Mutations in a helical minibinder against a bacterial adhesin domain-containing protein

The site on this bacterial adhesin domain-containing protein posed a mixed chemical problem. A binder had to cover exposed phenylalanines, methionines and small residues in and around the target's strands, while also meeting a helical region where charged and nonpolar side chains lay together. The starting design was a minibinder of 71 residues that faced the site with two helices.

Target sequence: MDEKKREILNQVRTGTITAEEGAARLDALAAQAEPPAATATTAPRLGDTSAPTAPAARSVKVLSQFGSAEVVADPTVATAVAEGPHRARVDGGTLVIEHVPFQEEDTFTFGVAGRRIEINGFDFKGRRSLKVRMNPDLPLNASVQAGSFRVDGVHGPITAEVQAGSCIVNDFRGPLNVVAQAGSVTASGCIDSGTSKVRCEMGSIRLNLNKQSSVKITARATMGKVAIEDESGERAIAGPGGKAVTIGSGAATLDIEGMMGHVRISVG

Starting binder sequence: GDDDDDDRRRRRAIRALMEVISELIPERRRAFAARLAIDDDDDDAERLDAELAELYAEIKELVEQIQQLLQ

Predicted starting complex, target first:
Amino acid sequence: MDEKKREILNQVRTGTITAEEGAARLDALAAQAEPPAATATTAPRLGDTSAPTAPAARSVKVLSQFGSAEVVADPTVATAVAEGPHRARVDGGTLVIEHVPFQEEDTFTFGVAGRRIEINGFDFKGRRSLKVRMNPDLPLNASVQAGSFRVDGVHGPITAEVQAGSCIVNDFRGPLNVVAQAGSVTASGCIDSGTSKVRCEMGSIRLNLNKQSSVKITARATMGKVAIEDESGERAIAGPGGKAVTIGSGAATLDIEGMMGHVRISVG
Amino acid sequence: GDDDDDDRRRRRAIRALMEVISELIPERRRAFAARLAIDDDDDDAERLDAELAELYAEIKELVEQIQQLLQ
Repeated sequence: MDEKKREILNQVRTGTITAEEGAARLDALAAQAEPPAATATTAPRLGDTSAPTAPAARSVKVLSQFGSAEVVADPTVATAVAEGPHRARVDGGTLVIEHVPFQEEDTFTFGVAGRRIEINGFDFKGRRSLKVRMNPDLPLNASVQAGSFRVDGVHGPITAEVQAGSCIVNDFRGPLNVVAQAGSVTASGCIDSGTSKVRCEMGSIRLNLNKQSSVKITARATMGKVAIEDESGERAIAGPGGKAVTIGSGAATLDIEGMMGHVRISVG
Repeated sequence: GDDDDDDRRRRRAIRALMEVISELIPERRRAFAARLAIDDDDDDAERLDAELAELYAEIKELVEQIQQLLQ
């Protein structure tokens, strides 16, 4: 509702001023309207707030407001090991790793028994990206607001939401549930059980399924095209009505929805 | 020090970019609803398709600017 703030944001949007100049003008506007309280905001260091007997975490959650985050499978890790700027805690059996690109010191977290272990002194001072090595058999949940997210080799269930940007999931095996609001989703892997859903509200979806998959696929594009290429090379393009294809016995289900943009599925 | 000041400036710039993205998302949804309300041969269909493509490109460019500020 602030007309001056809206004008500044529009100028950043159009490139009339830079994001740095826009931020300076927004700060100046805020200083005129409301003198800041002198109360220091102690951003509490997130400690281990899970149960008193910190049992081994049985799932991994990755949160990133902006920047690049990558999750790579490592069967030698019991839960997860995080490198790069982050905060970590255990909450209800989940190791939660929050990406903090502007942390003064990089942190290294061992995923042993779900405890957060900080090691200062790593020379990662220039790194803004987060890399997580996790046990491939554990569930992964990820939430990214603005940026890129990549997952390689996680075979447990994967749930990911990307508000603006890209999501790449390679070598998945478990149920896959991905939502991208403005951007792209690229995934390759195998589905033979459970219920999976991939949705992109604006942008593209590219899915490559191994032919050993056993899944009933329903794919549609509300305003756009759906192309499905199976092992026979057949290609189909469908409008809002969508297309269905069954691979193997169809033990699993996969629902794919592109609201505006391309949906491309390959089986091989 | 100077590194801390640079990080604060970049963080504030990134938040401004994220605020622009957060305003574009509802604008995109409204434009999409307007496009769904008309047929493909409507006089406005091509204009609304172009508007939606421009909104997507704007969001993509803003995300790229955020990534540049993180380098």

All structures and effects on binding were computed with a model, not measured. Each variant carried one mutation in the template, meaning the best binder up to that point.

A53Q lengthened an alanine in the binder's second helix that only grazed target M260. The variant matched the template in silico. Glutamine made the same marginal contact, suggesting that its extra atoms found little to engage.

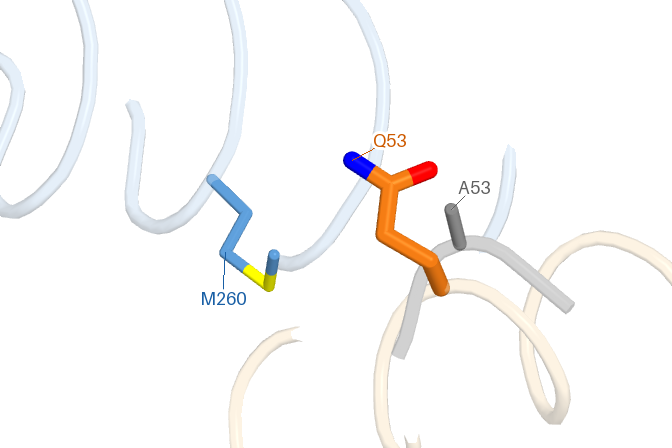
A53Q beside target M260, with the old side chain in gray, the new one in orange and the target in blue. Only one of the repeated predictions is pictured each time, with dashes for its possible hydrogen bonds; some don't hold up in repeat predictions, and the text doesn't count them.

V63Q put an amide in place of a second-helix valine that rested against target A164. It underperformed in silico. The variant could not be placed on the target with confidence, so its contacts were unknown, although a longer polar group plausibly suited this small nonpolar patch poorly.

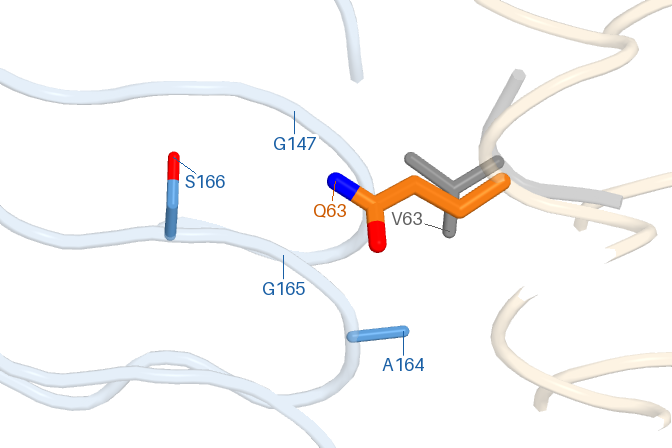
V63Q with target G147, A164, G165 and S166.

In the first helix, L36K replaced a leucine that lightly brushed target T222. The computed result was essentially unchanged. Lysine remained just as peripheral, probably leaving its charge in solvent.

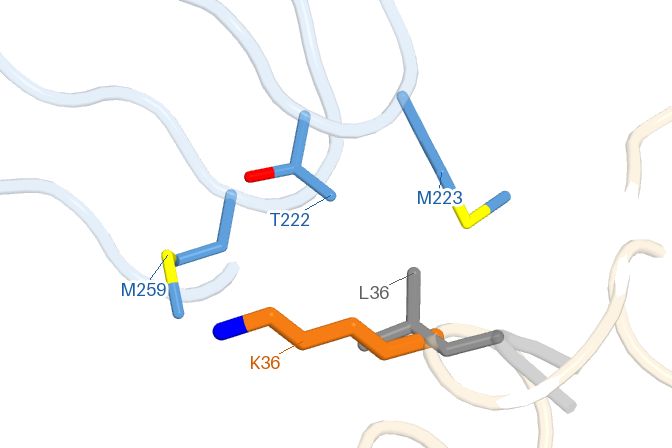
L36K near target T222, M223 and M259.

R28L exchanged a first-helix arginine that formed a salt bridge with target E201 and lay against target M202. In silico, this variant ran level with the template. Leucine kept the methionine contact without the salt bridge, so either that bridge contributed little or nonpolar packing made up for it.

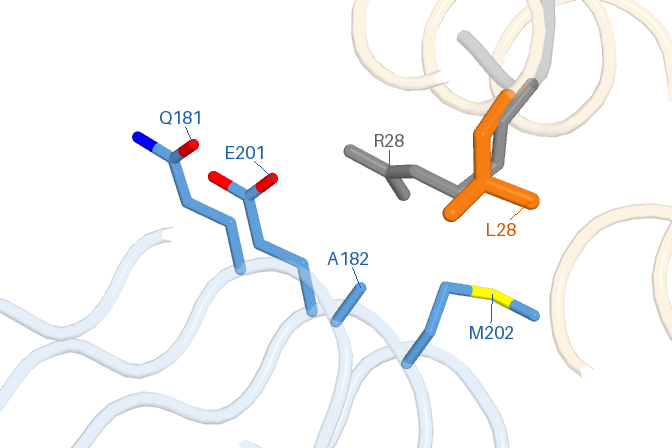
R28L among target Q181, A182, E201 and M202.

R28M replaced the same arginine, the partner of target E201 and M202, with methionine. It outperformed the template by a wide margin in silico and became the new template. Like leucine, methionine contacted target M202 and gave up the salt bridge, so the contacts alone did not explain the difference. A flexible, unbranched, nonpolar chain may have fitted this surface more closely.

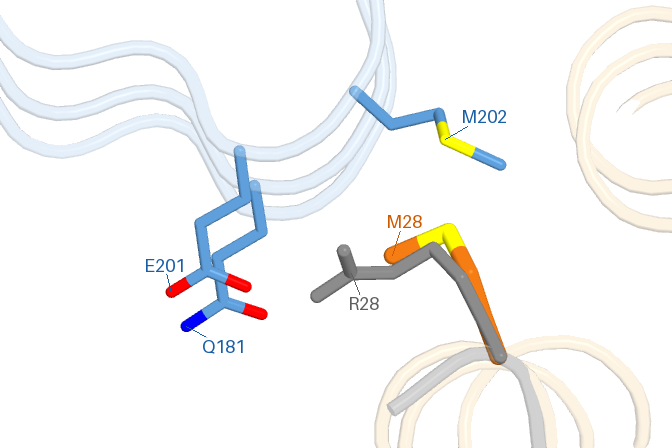
R28M with target Q181, E201 and M202.

M28Q swapped that methionine, seated against target M202, for a polar residue of similar length. The variant underperformed in silico, and M28 was retained. Glutamine still reached target M202, which suggested that nonpolar character mattered here as well as reach.

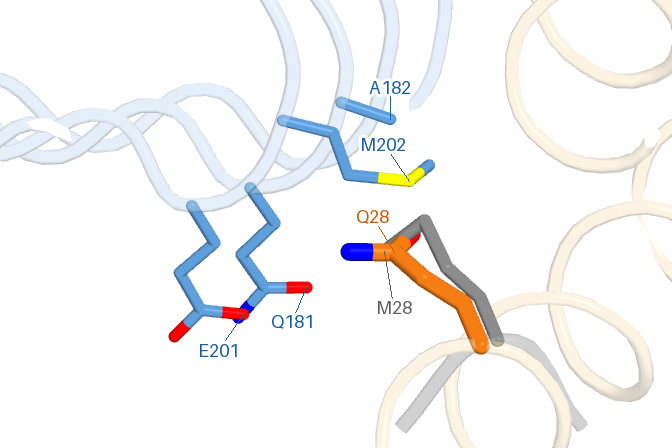
M28Q alongside target Q181, A182, E201 and M202.

R29Q neutralized the neighboring binder arginine, which was salt-bridged to target E201. In silico it underperformed heavily. Glutamine formed a hydrogen bond with the glutamate instead, and binder L52 lost contact with target M202. A neutral hydrogen bond was apparently a poor substitute for the charge pair, perhaps especially with the arginine at binder position 28 already gone.

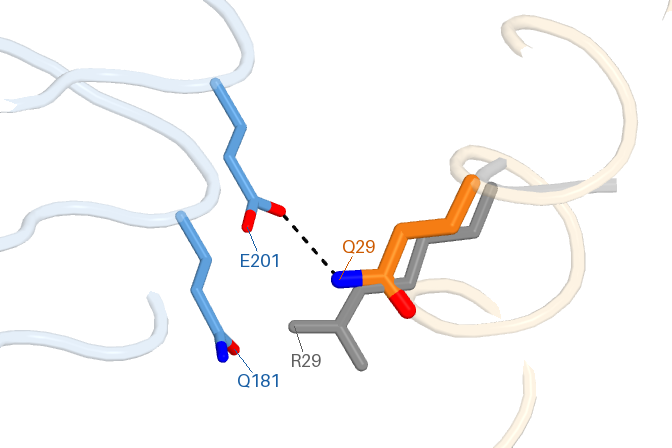
R29Q facing target Q181 and E201.

Earlier in the first helix, R12I replaced an arginine paired with target D27. This mutation underperformed the template in silico. Isoleucine contacted target F110, and the binder shifted: its R15 gained a hydrogen bond to target Q65 and its L70 reached target G67, while its A13 left target A19 and E20 and its V20 left target V12. The salt bridge may have helped hold the binder against the target's helical region.

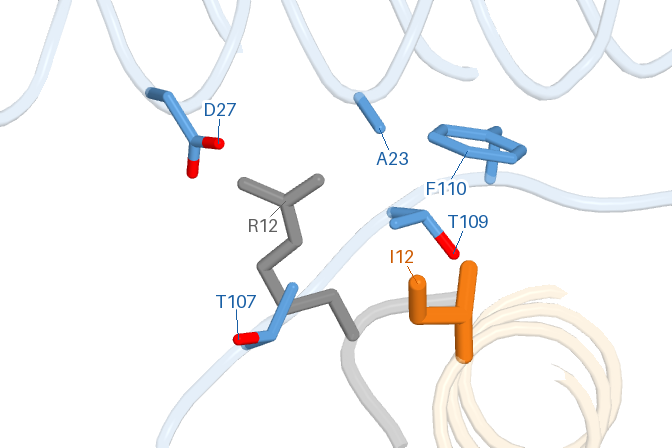
R12I with target A23, D27, T107, T109 and F110.

A34R introduced a long, charged side chain at a first-helix alanine with no lasting target contact. It made no appreciable difference in silico. Arginine found no steady partner either, as would be expected of a position outside the interface.

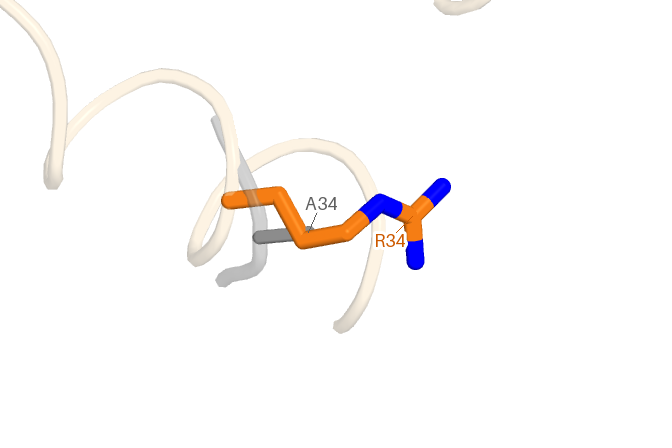
A34R, with no target residue near enough to be drawn.

E58D shortened a second-helix glutamate that both lay against target R13 and formed a salt bridge with it. Variant and template performed alike in silico. Aspartate preserved both interactions, so the flexible arginine could probably accommodate either length of acid.

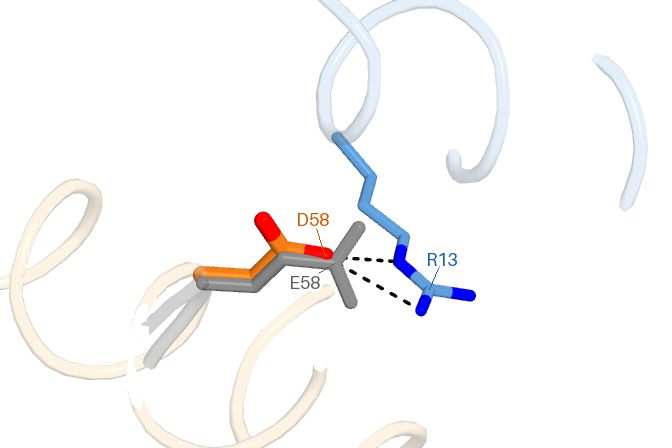
E58D next to target R13.

R11F placed an aromatic ring where a first-helix arginine leaned on target F102. The variant underperformed in silico. The ring touched both F66 and F102 of the target, and binder M18 gained target A146, although binder L36 lost target T222. These contacts gave no clear reason for the result, but they showed that added aromatic contact need not improve predicted binding.

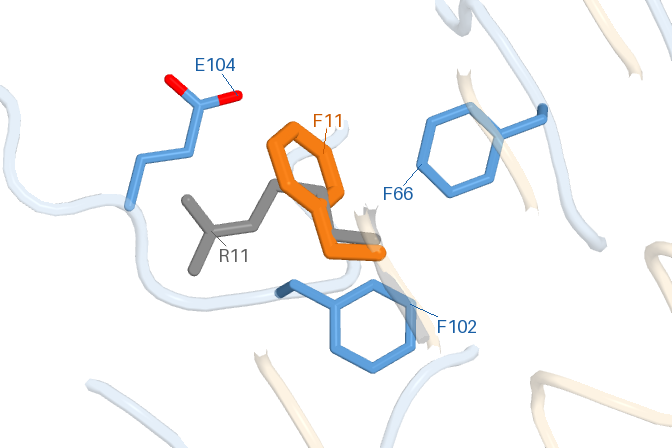
R11F with target F66, F102 and E104.

I21M changed a first-helix isoleucine that only skimmed target A146 and A164. It underperformed by a large margin in silico. Methionine pressed more fully on both alanines and binder M18 reached target A146, but binder L36, L52 and Y56 lost their respective contacts with target T222, M202 and G183. The longer chain may have propped the helices away from the rest of the site.

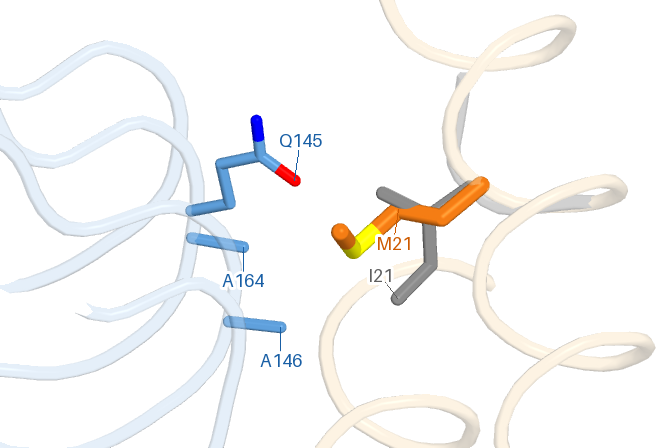
I21M opposite target Q145, A146 and A164.

A13F enlarged a first-helix alanine that sat against target A19 and E20. In silico, the template outperformed this variant. Phenylalanine contacted target V12, A19 and A23, while binder L17, E19 and V20 lost their packing against target A19, L9 and V12, respectively. The ring probably acted as a wedge where alanine had allowed the helices to approach closely.

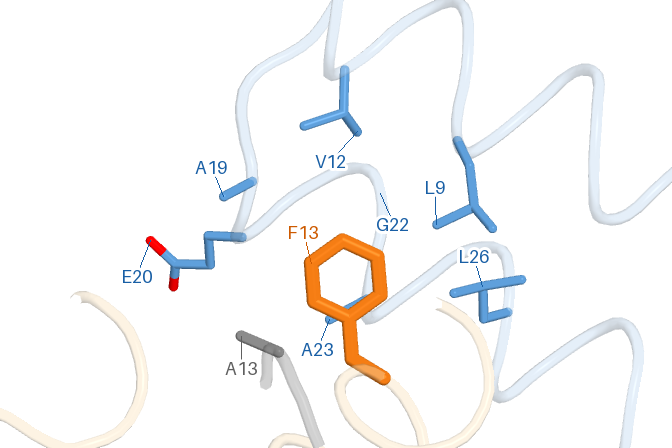
A13F among target L9, V12, A19, E20, A23 and L26.

M18P substituted proline for a first-helix methionine that spanned target Q65, F66 and Q145. The variant underperformed severely in silico. Proline kept only the F66 contact, the binder moved, and its D7 lost both the packing against target F102 and the salt bridge to target R128. Proline is short and lacks the backbone hydrogen that a helix needs, so lost packing and helix distortion may both have contributed.

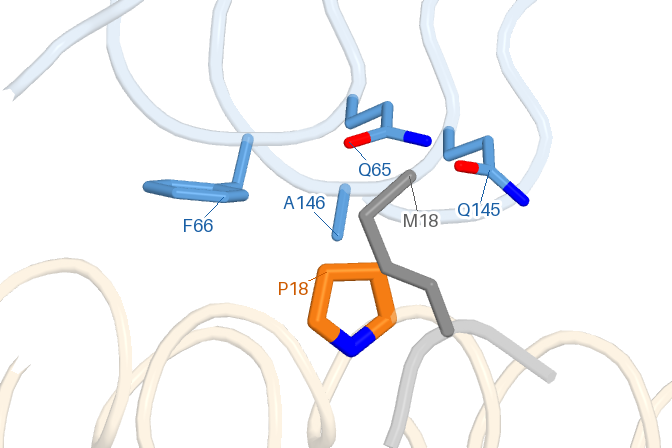
M18P with target Q65, F66, Q145 and A146.

F32L trimmed a first-helix phenylalanine that contacted target T222, M223, M259 and M260. This variant outperformed the template in silico and replaced it. Leucine settled against target E201, M202 and M259. Binder M18, M28 and R29 gained contacts with target A146, A182 and Q181, respectively, while binder I25 lost target Q163. The smaller side chain likely let the helix seat better against these loops and strands.

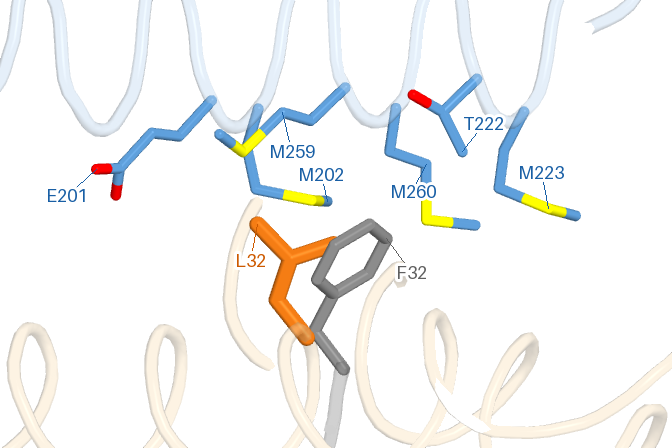
F32L surrounded by target E201, M202, T222, M223, M259 and M260.

The best design overall carried R28M and F32L. It far outperformed the starting binder in silico, and its interface was predicted with confidence.

Final binder sequence: GDDDDDDRRRRRAIRALMEVISELIPEMRRALAARLAIDDDDDDAERLDAELAELYAEIKELVEQIQQLLQ

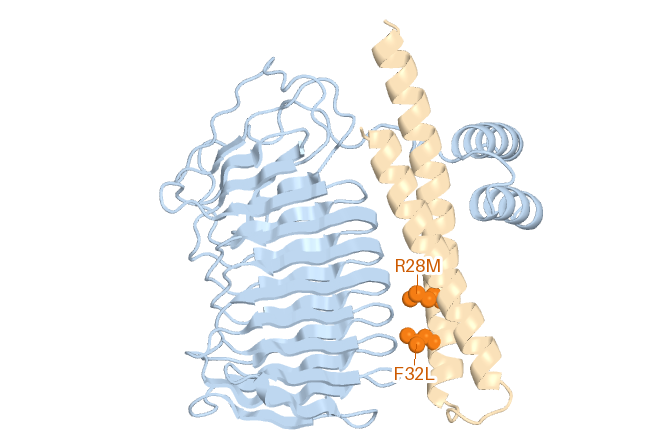
The final complex, with the target in pale blue, the binder in pale orange and the side chains from R28M and F32L as orange spheres.

Taken together, the predictions favored well-fitted nonpolar side chains at the target's methionine-rich loops. Methionine was preferred to arginine, leucine or glutamine at binder position 28, and leucine to phenylalanine at position 32. Binder L52 and Y56 also lined this patch, but were not varied. Elsewhere the predictions favored keeping binder M18 against the loop around target F66, and keeping compact nonpolar residues where the surfaces came close: binder A13 against the target's helical region, and binder I21 and V63 near target A146 and A164.

Among charged residues, the predictions favored arginine at binder positions 29 and 12, opposite target E201 and D27, and accepted either acid at position 58, opposite target R13. The peripheral binder positions 34, 36 and 53 tolerated the polar replacements tried. The binder changes to avoid, as modelled, were removing the charge at 12 or 29, placing glutamine at 28 or 63, putting proline at 18, and introducing phenylalanine at 11 or 13 or methionine at 21, where added local contact came with losses elsewhere in the interface.